Side-chain replacements in a nanobody against a PIN domain protein

The target is a PIN domain-containing protein from Alphaproteobacteria, and the starting design is a 118-residue nanobody. All structures and binding changes here are computed, and no measurement has checked them. Residues are numbered sequentially along each chain, not by an antibody scheme.

Target: MLLDTSVYLDVLQGRTPEAVDNLLTYRLCHHSAVCLAELSHVFGRLDPAHPETKSVLKAVAGTIEDIPAHRLHAPDATTWARAGMLAGLLFRLSHLPKGKGHERRFLNDALIFHQAGLLGAAVLTGNVGDFDYLNQLVPSVRVIFYRAAPGSRPPA

Starting design: EVQLVESGGGLVQAGGSLRLSCAASGSTYPSLSQRWYRQAPGKQRELVASIILLDITYYVDSVKGRFTISRDNAENTLYLQMNSLKPEDTAVYYCWDLVNLFGFSFYWGQGTQVTVSS

In silico complex, binder last:
């Protein structure tokens, strides 16, 4: 399985169903460098004055350094170009308003999706909306959807 | 390996309080994510509360305002303060810990019984 960023966030936030936690433990997982960038952005926004921020950042850095290199995949230049074109198509089909930053919304999802195609891997995601569009346009890439556990949580 | 041991369960009358503890050994603290689950007889195991980075907490609606998840990173211990207990809170309570985010190394405690009598 190649994982979308929503999986990591839902695991951290305690929102993955038990069946998904079991799937993550049992199945071979691949990691996209796109997800590392998105997760690093979330951690880079942590308040530096918070007493735990330094220790959290150190723990995250340690888990990243421990990823086996053969399970961590960076997109090559061709993958970037193809993902850019697919993301542009998705933006057009989404009818999202222009000029509000939505033009780049689909790029990371398209990168992950195309990487899964190259690996012959299914994508696991809790982001049904974006990956449902991707799956309809490129049905050869299999997507496994889950719904995050209900309840209140703070914003990211 | 990581081992998680729950304690503080028992029998309590409705309206009473209990404090559950989960002591971790071999864990890398601070943990990025920790959870309490419960399983009532004949029911599926359900999430009760979670605590994540910077002590951000989440609660299922049925316990919100009554239960408080907390942790002491210096003691490698997770807590669940349970107030205003109801008979429907009767369950085996389990702690859960994420040891490695990208390896998805999840560890479960053995559980502690909580029984709330009317």
């Amino acid at each position: 399985m190649l994982l979308d960023t929503s999986v990591y966030l839902d695991v951290l936030q305690g929102r993955t169903p038990e069946a998904v936690d079991n799937l993550l433990t049992y199945r071979l997982c691949h990691h996209s460098a796109v997800c590392l960038a998105e997760l690093s952005h979330v951690f880079g926004r942590l308040d530096p004055a918070h007493p735990e921020t330094k220790s959290v950042l150190k723990a995250v850095a340690g888990t990243i350094e421990d990823i086996p290199a053969h399970r961590l995949h960076a997109p090559d230049a061709t993958t970037w170009a193809r993902a850019g074109m697919l993301a542009g198509l998705l933006f057009r089909l989404s009818h999202l308003p222009k000029g509000k930053g939505h033009e780049r919304r689909f790029l990371n999802d398209a990168l992950i999706f195309h990487q899964a195609g190259l690996l012959g891997a299914a994508v696991l995601t809790g982001n049904v909306g974006d990956f449902d569009y991707l799956n309809q346009l490129v049905p050869s890439v299999r997507v496994i959807f889950y719904r995050a556990a209900p309840g209140s949580r703070p914003p990211a | 390996e990581v081992q998680l041991v729950e304690s503080g369960g028992g029998l309590v009358q409705a309206g009473g309080s209990l404090r559950l503890s989960c002591a971790a050994s071999g864990s890398t603290y601070p943990s990025l994510s920790q959870r309490w689950y419960r399983q009532a007889p004949g029911k599926q195991r359900e999430l009760v509360a979670s605590i994540i980075l910077l002590d951000i907490t989440y609660y299922v609606d049925s316990v919100k305002g009554r239960f408080t998840i907390s942790r002491d990173n210096a003691e490698n211990t997770l807590y669940l303060q349970m107030n205003s207990l109801k008979p429907e809170d009767t369950a085996v309570y389990y702690c859960w810990d994420l040891v490695n985010l990208f390896g998805f190394s999840f560890y479960w405690g053995q559980g502690t019984q909580v029984t709330v009598s009317s």

The binder's CDR3 lays L101, F102, F104 and F106 across a largely nonpolar target surface that includes Y8, V11, L12, L24, L36 and I64. CDR2 reaches the target's F43, L46, H50 and V56, while CDR1 and the framework form salt bridges with the target's D21 and E18. Each candidate is built from the current lead, the best design so far, and compared with it. Replacements always refer to the binder.

What does Y59F, in CDR2, do?

Prediction: Computed binding is about the same, and the starting design stays the lead. The tyrosine only grazes target S152, and phenylalanine finds no lasting partner. Binder S50 loses its hydrogen bond to the backbone of target Q13, at no evident cost.

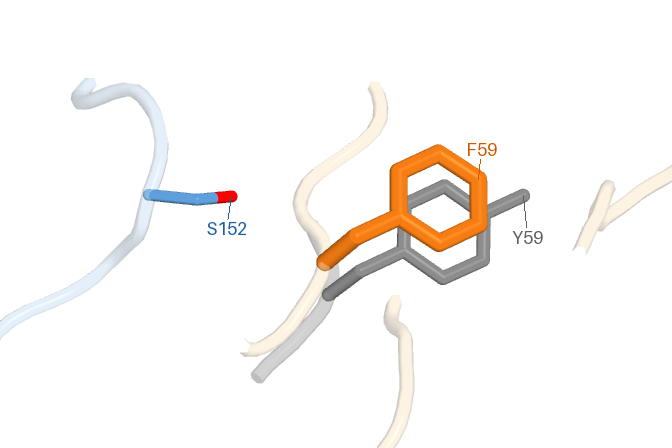
Y59F beside target S152, with the old side chain gray, the new one orange and target residues blue. These views use one predicted model apiece and draw its polar contacts as dashes; some don't hold up in repeat predictions, and the text doesn't count them.

How does F102Q, in CDR3, fare?

Prediction: The candidate is far less likely to bind, by the model, and is dropped. F102 sits among target Y8, H31, L36, L39, T63, I64 and I67, with its backbone hydrogen-bonded to H31. With glutamine, the model cannot place the binder reliably. A polar amide is probably a poor substitute for a ring in this mostly hydrophobic pocket.

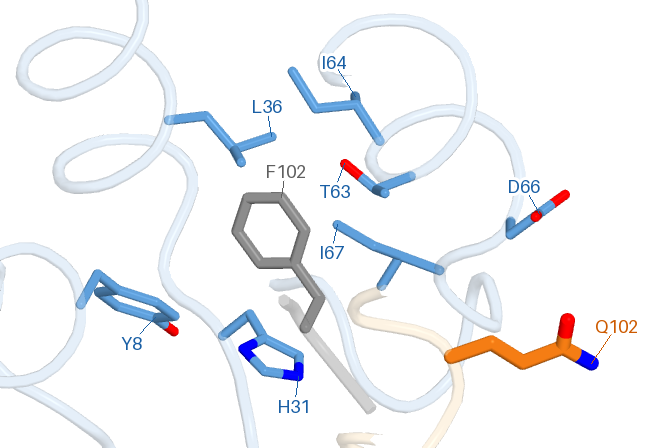
F102Q laid onto the earlier pose, with target Y8, H31, L36, T63, I64, D66 and I67.

What follows from L54M, in CDR2?

Prediction: It ranks worse and is set aside. Leucine rests against target L46, H50, E52 and V56, whereas the methionine candidate has no dependable placement. Both residues are nonpolar, so shape may matter here.

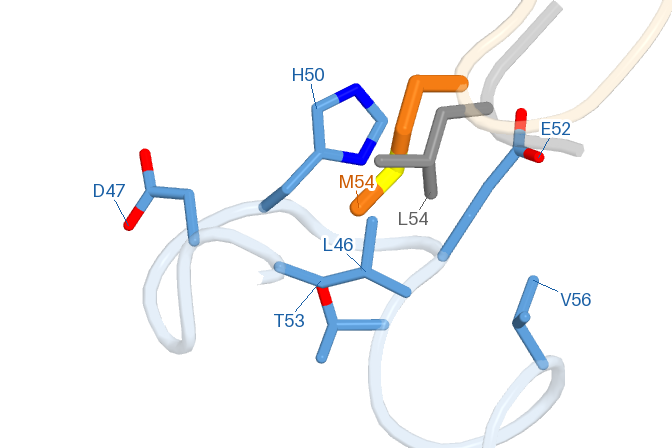
L54M near target L46, D47, H50, E52, T53 and V56.

How does G103L, in CDR3, compare?

Prediction: Computed binding goes up, and this becomes the current lead. Glycine has no lasting contact, while leucine brushes target D66 and P68. Binder N100 gains a hydrogen bond to D66, and binder Y58 leaves target R153. Leucine's own contact is so light that the benefit may come from steadying the loop.

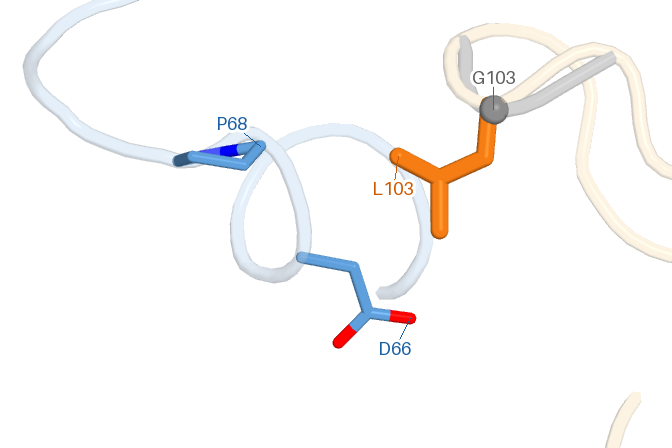
G103L beside target D66 and P68.

What happens with I56Y, in CDR2?

Prediction: The ranking hardly moves, so isoleucine stays. In the current lead it has no persistent target contact, and neither does tyrosine, which likely explains the indifference. A hydrogen bond from binder N73 to target E52 appears without a clear benefit.

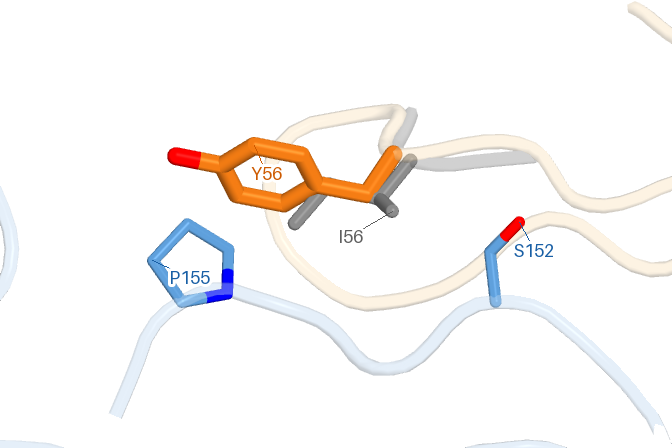
I56Y with target S152 and P155.

What is the effect of I52E, in CDR2?

Prediction: This is a much poorer predicted binder and is not kept. Isoleucine lies against target L12 and Q13, and the glutamate candidate yields no trustworthy pose. Burying a charge against leucine would cost the carboxylate its water with little in return, a plausible cause.

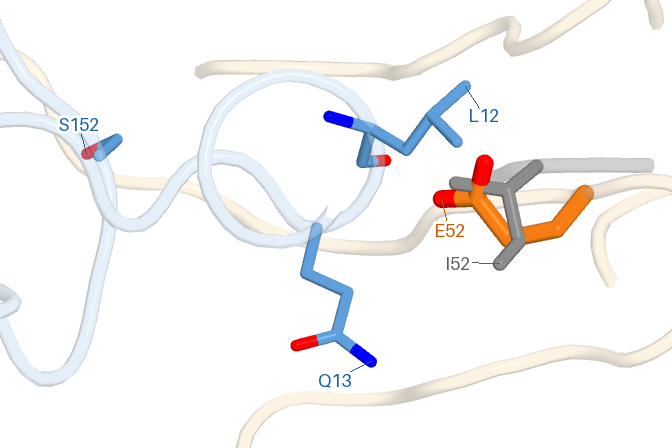
I52E with target L12, Q13 and S152.

Where does L53P, in CDR2, leave the design?

Prediction: It ranks about level, and the lead is unchanged. Leucine touches target F43 and V56, and proline keeps only V56. Binder Y29 trades target A59 for D66, and binder L32 loses target V60. The leucine's reach to F43 appears dispensable.

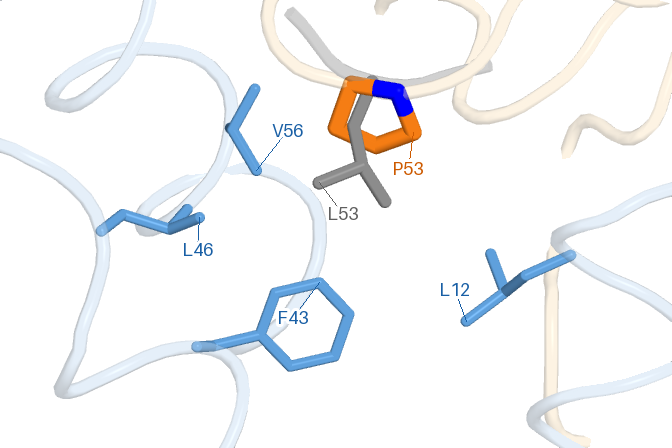
L53P with target L12, F43, L46 and V56.

What comes of Y58S, in CDR2?

Prediction: Computed binding is essentially unchanged, and the replacement is not adopted. Tyrosine meets G151 and S152 near the target's C-terminus, while serine meets only S152. The ring seems to contribute little there.

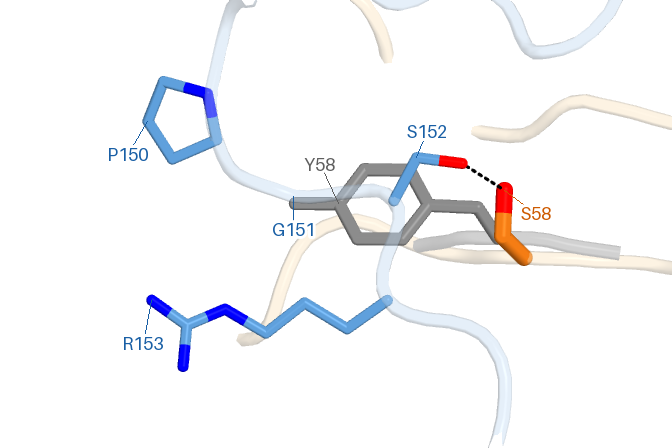
Y58S beside target P150, G151, S152 and R153.

How do L32Y, in CDR1, and L54Y, in CDR2, fare together?

Prediction: The pair is predicted to bind worse, and neither is retained. Y32 keeps leucine's contacts with target L12 and V60 and adds hydrogen bonds to T63 and the A59 backbone. Y54 keeps target H50 and E52, reaches L46 and hydrogen-bonds to T53. These richer contacts do not explain the decline, and neither replacement can be blamed separately.

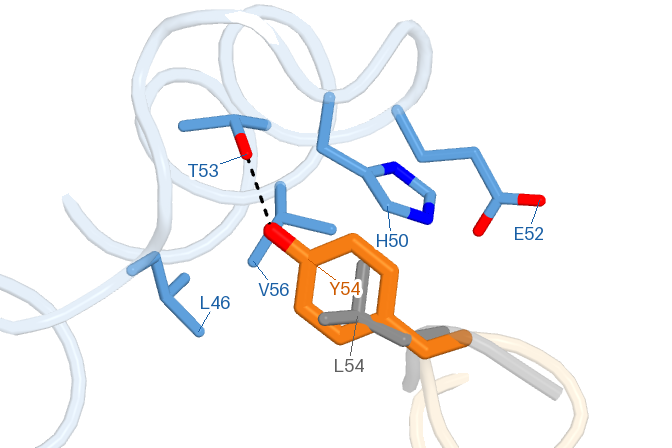
L54Y with target L46, H50, E52, T53 and V56.

What does L101E, in CDR3, bring?

Prediction: Computed binding goes down sharply, so the current lead stands. Leucine nestles against target Y8 and L12. Glutamate leaves both and only skims target D66, another acid. The binder shifts, and its Y29 and L32 lose contacts. The patch probably needs a hydrophobic partner.

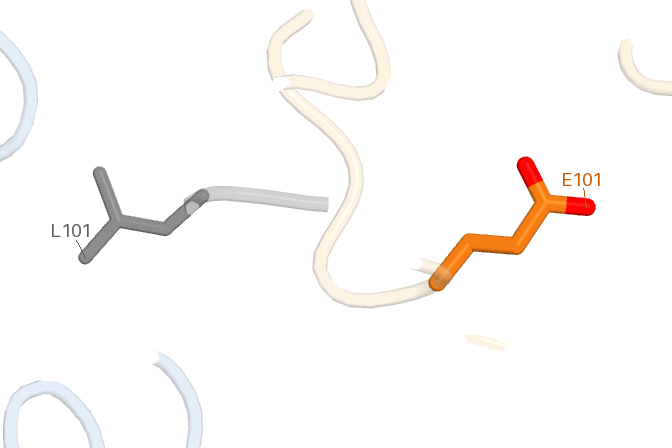
L101E, with the old binder laid onto the new pose and no target residue near enough to draw.

How does F102Y, in CDR3, rank?

Prediction: It ranks worse, and phenylalanine remains. Tyrosine keeps the same pocket neighbors and the backbone hydrogen bond to target H31, so the contacts offer no explanation. As with glutamine, a polar group may be costly to bury here.

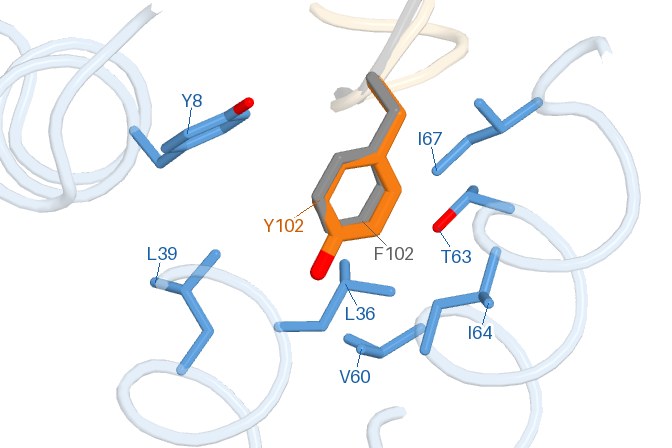
F102Y among target Y8, L36, L39, V60, T63, I64 and I67.

What happens with L101F, in CDR3?

Prediction: The candidate is a better predicted binder and takes over as the current lead. Phenylalanine keeps target Y8 and L12 and extends to F43. Binder L54 gains a backbone hydrogen bond to target E52, while binder L32 loses target L12 and V60. A larger nonpolar side chain seems to cover the patch that glutamate abandons more fully than leucine does.

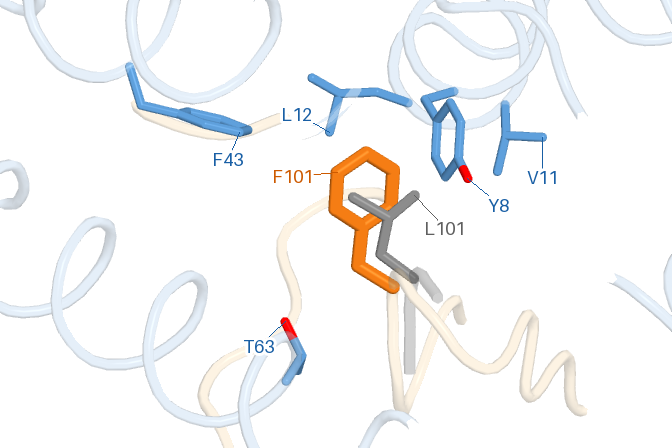
L101F with target Y8, V11, L12, F43 and T63.

What do L53P and Y58N, both in CDR2, do together?

Prediction: By the model, the candidate is more likely to bind, and both replacements enter the current lead. Proline keeps target V56 but gives up L12, F43 and L46. Asparagine leaves target S152 and lightly meets Q13. Elsewhere, binder L32 regains target V60, binder L47 meets target G14, and binder S50 hydrogen-bonds to the target's Q13 backbone, suggesting a better overall seating. L53P alone is neutral in an earlier lead without F101, and Y58N is never tried alone, so the credit cannot be divided.

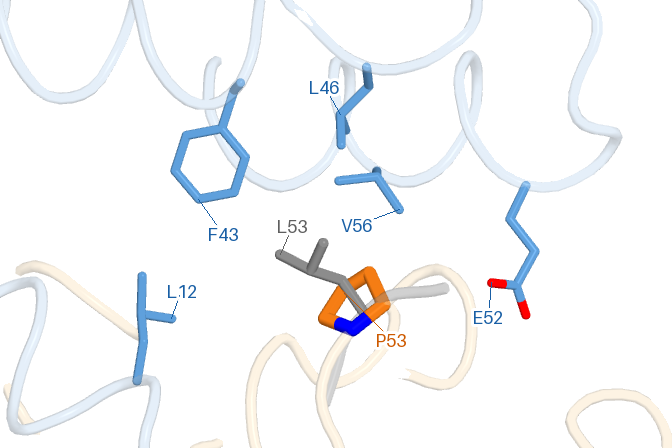
L53P with target L12, F43, L46, E52 and V56.

What results from Y29R, in CDR1, with L54G, in CDR2?

Prediction: Computed binding goes down, and the pair is discarded. Y29 lies along a target helix, hydrogen-bonding to D66 and the G62 backbone. Arginine exchanges those bonds for a salt bridge with D66. Glycine loses leucine's contact with target H50 and the backbone bond to E52, and scarcely reaches L46. Binder F101 also loses target F43. Either replacement could be responsible.

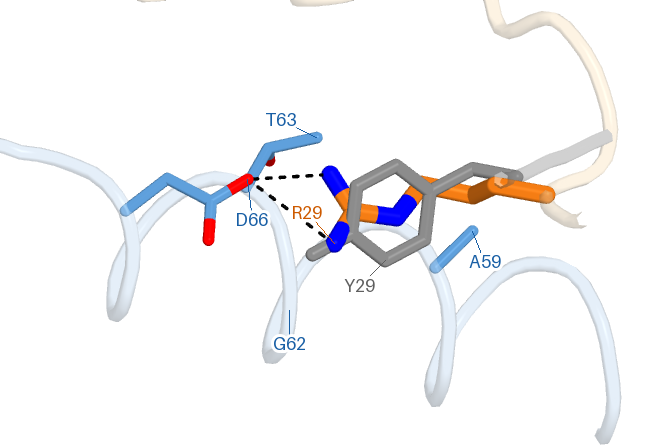
Y29R along target A59, G62, T63 and D66.

How do N100G and F102L, both in CDR3, compare?

Prediction: This candidate is predicted to bind far worse and is not carried forward. In the lead, N100 touches target T63 and hydrogen-bonds to D66, while F102 occupies its pocket. With both replaced, the pose is uncertain. Leucine may underfill the pocket and glycine may loosen the loop, but their effects are not separated.

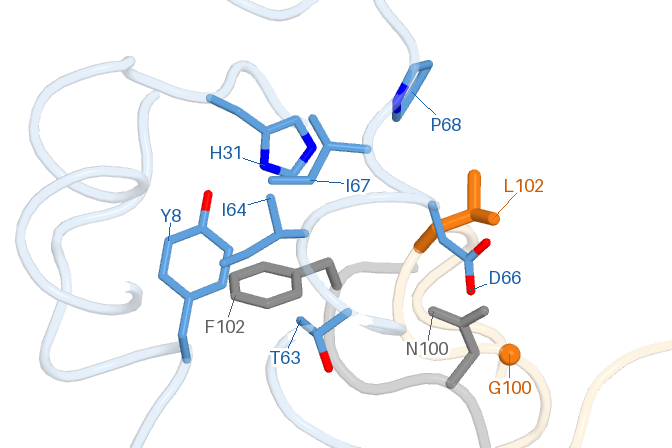
F102L and N100G with target Y8, H31, T63, I64, D66, I67 and P68.

What is the effect of L54I, in CDR2?

Prediction: It is a poorer predicted binder, so leucine stays. Isoleucine touches target L46, H50, E52 and T53 but lacks the backbone hydrogen bond to E52. Binder F101 loses target F43, and binder W108 loses target E18. Taken with the methionine result, this suggests a preference for leucine's particular shape.

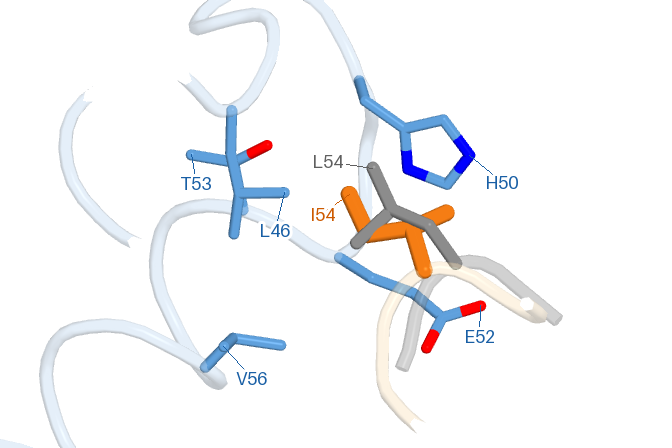
L54I with target L46, H50, E52, T53 and V56.

What does R35G, in CDR1, do?

Prediction: It ranks far worse and is rejected. Arginine forms a salt bridge with target D21, hydrogen-bonds to the V11 backbone and lies against G14. Glycine does none of this, and binder Y29 loses target A59 and G62. Binder Y37 gains a hydrogen bond to the G14 backbone, but that apparently cannot replace a charged anchor.

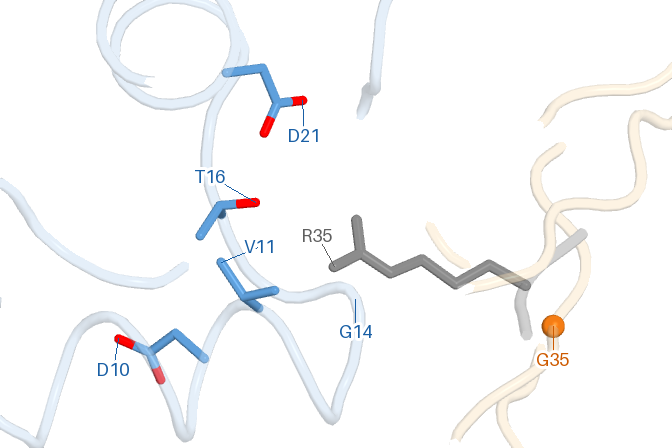
R35G with target D10, V11, G14, T16 and D21.

The best design overall carries L53P, Y58N, L101F and G103L. It is predicted to bind far better than the starting design, and its interface is modelled with confidence.

Final design: EVQLVESGGGLVQAGGSLRLSCAASGSTYPSLSQRWYRQAPGKQRELVASIIPLDITNYVDSVKGRFTISRDNAENTLYLQMNSLKPEDTAVYYCWDLVNFFLFSFYWGQGTQVTVSS

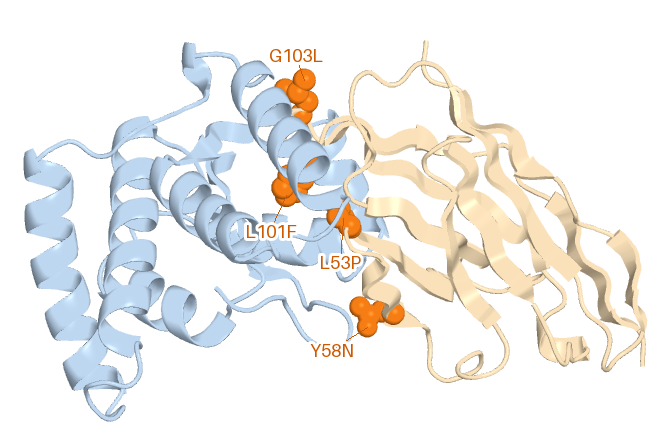
The final complex, with the target pale blue, the binder pale orange and side chains that differ from the start as orange spheres.

For this target, the predictions favor a hydrophobic CDR3, with phenylalanine at binder position 102 in the pocket lined by target Y8, L36, L39, I64 and I67, and another at 101 spanning target Y8, L12 and F43. They prefer leucine to glycine at 103, beside target D66. Binder F104 and F106 extend the nonpolar face, though neither is varied.

Around that core, the predictions favor arginine at binder position 35 facing target D21, isoleucine over glutamate at 52, and leucine at 54 beside target L46 and H50. Binder positions 56, 58 and 59 look tolerant of the replacements tried, and proline at 53 with asparagine at 58 is favored as a pair. The changes to avoid are acids at 52 or 101, polar groups at 102, loss of R35 and reshaping of L54. Added contacts alone do not ensure better predicted binding.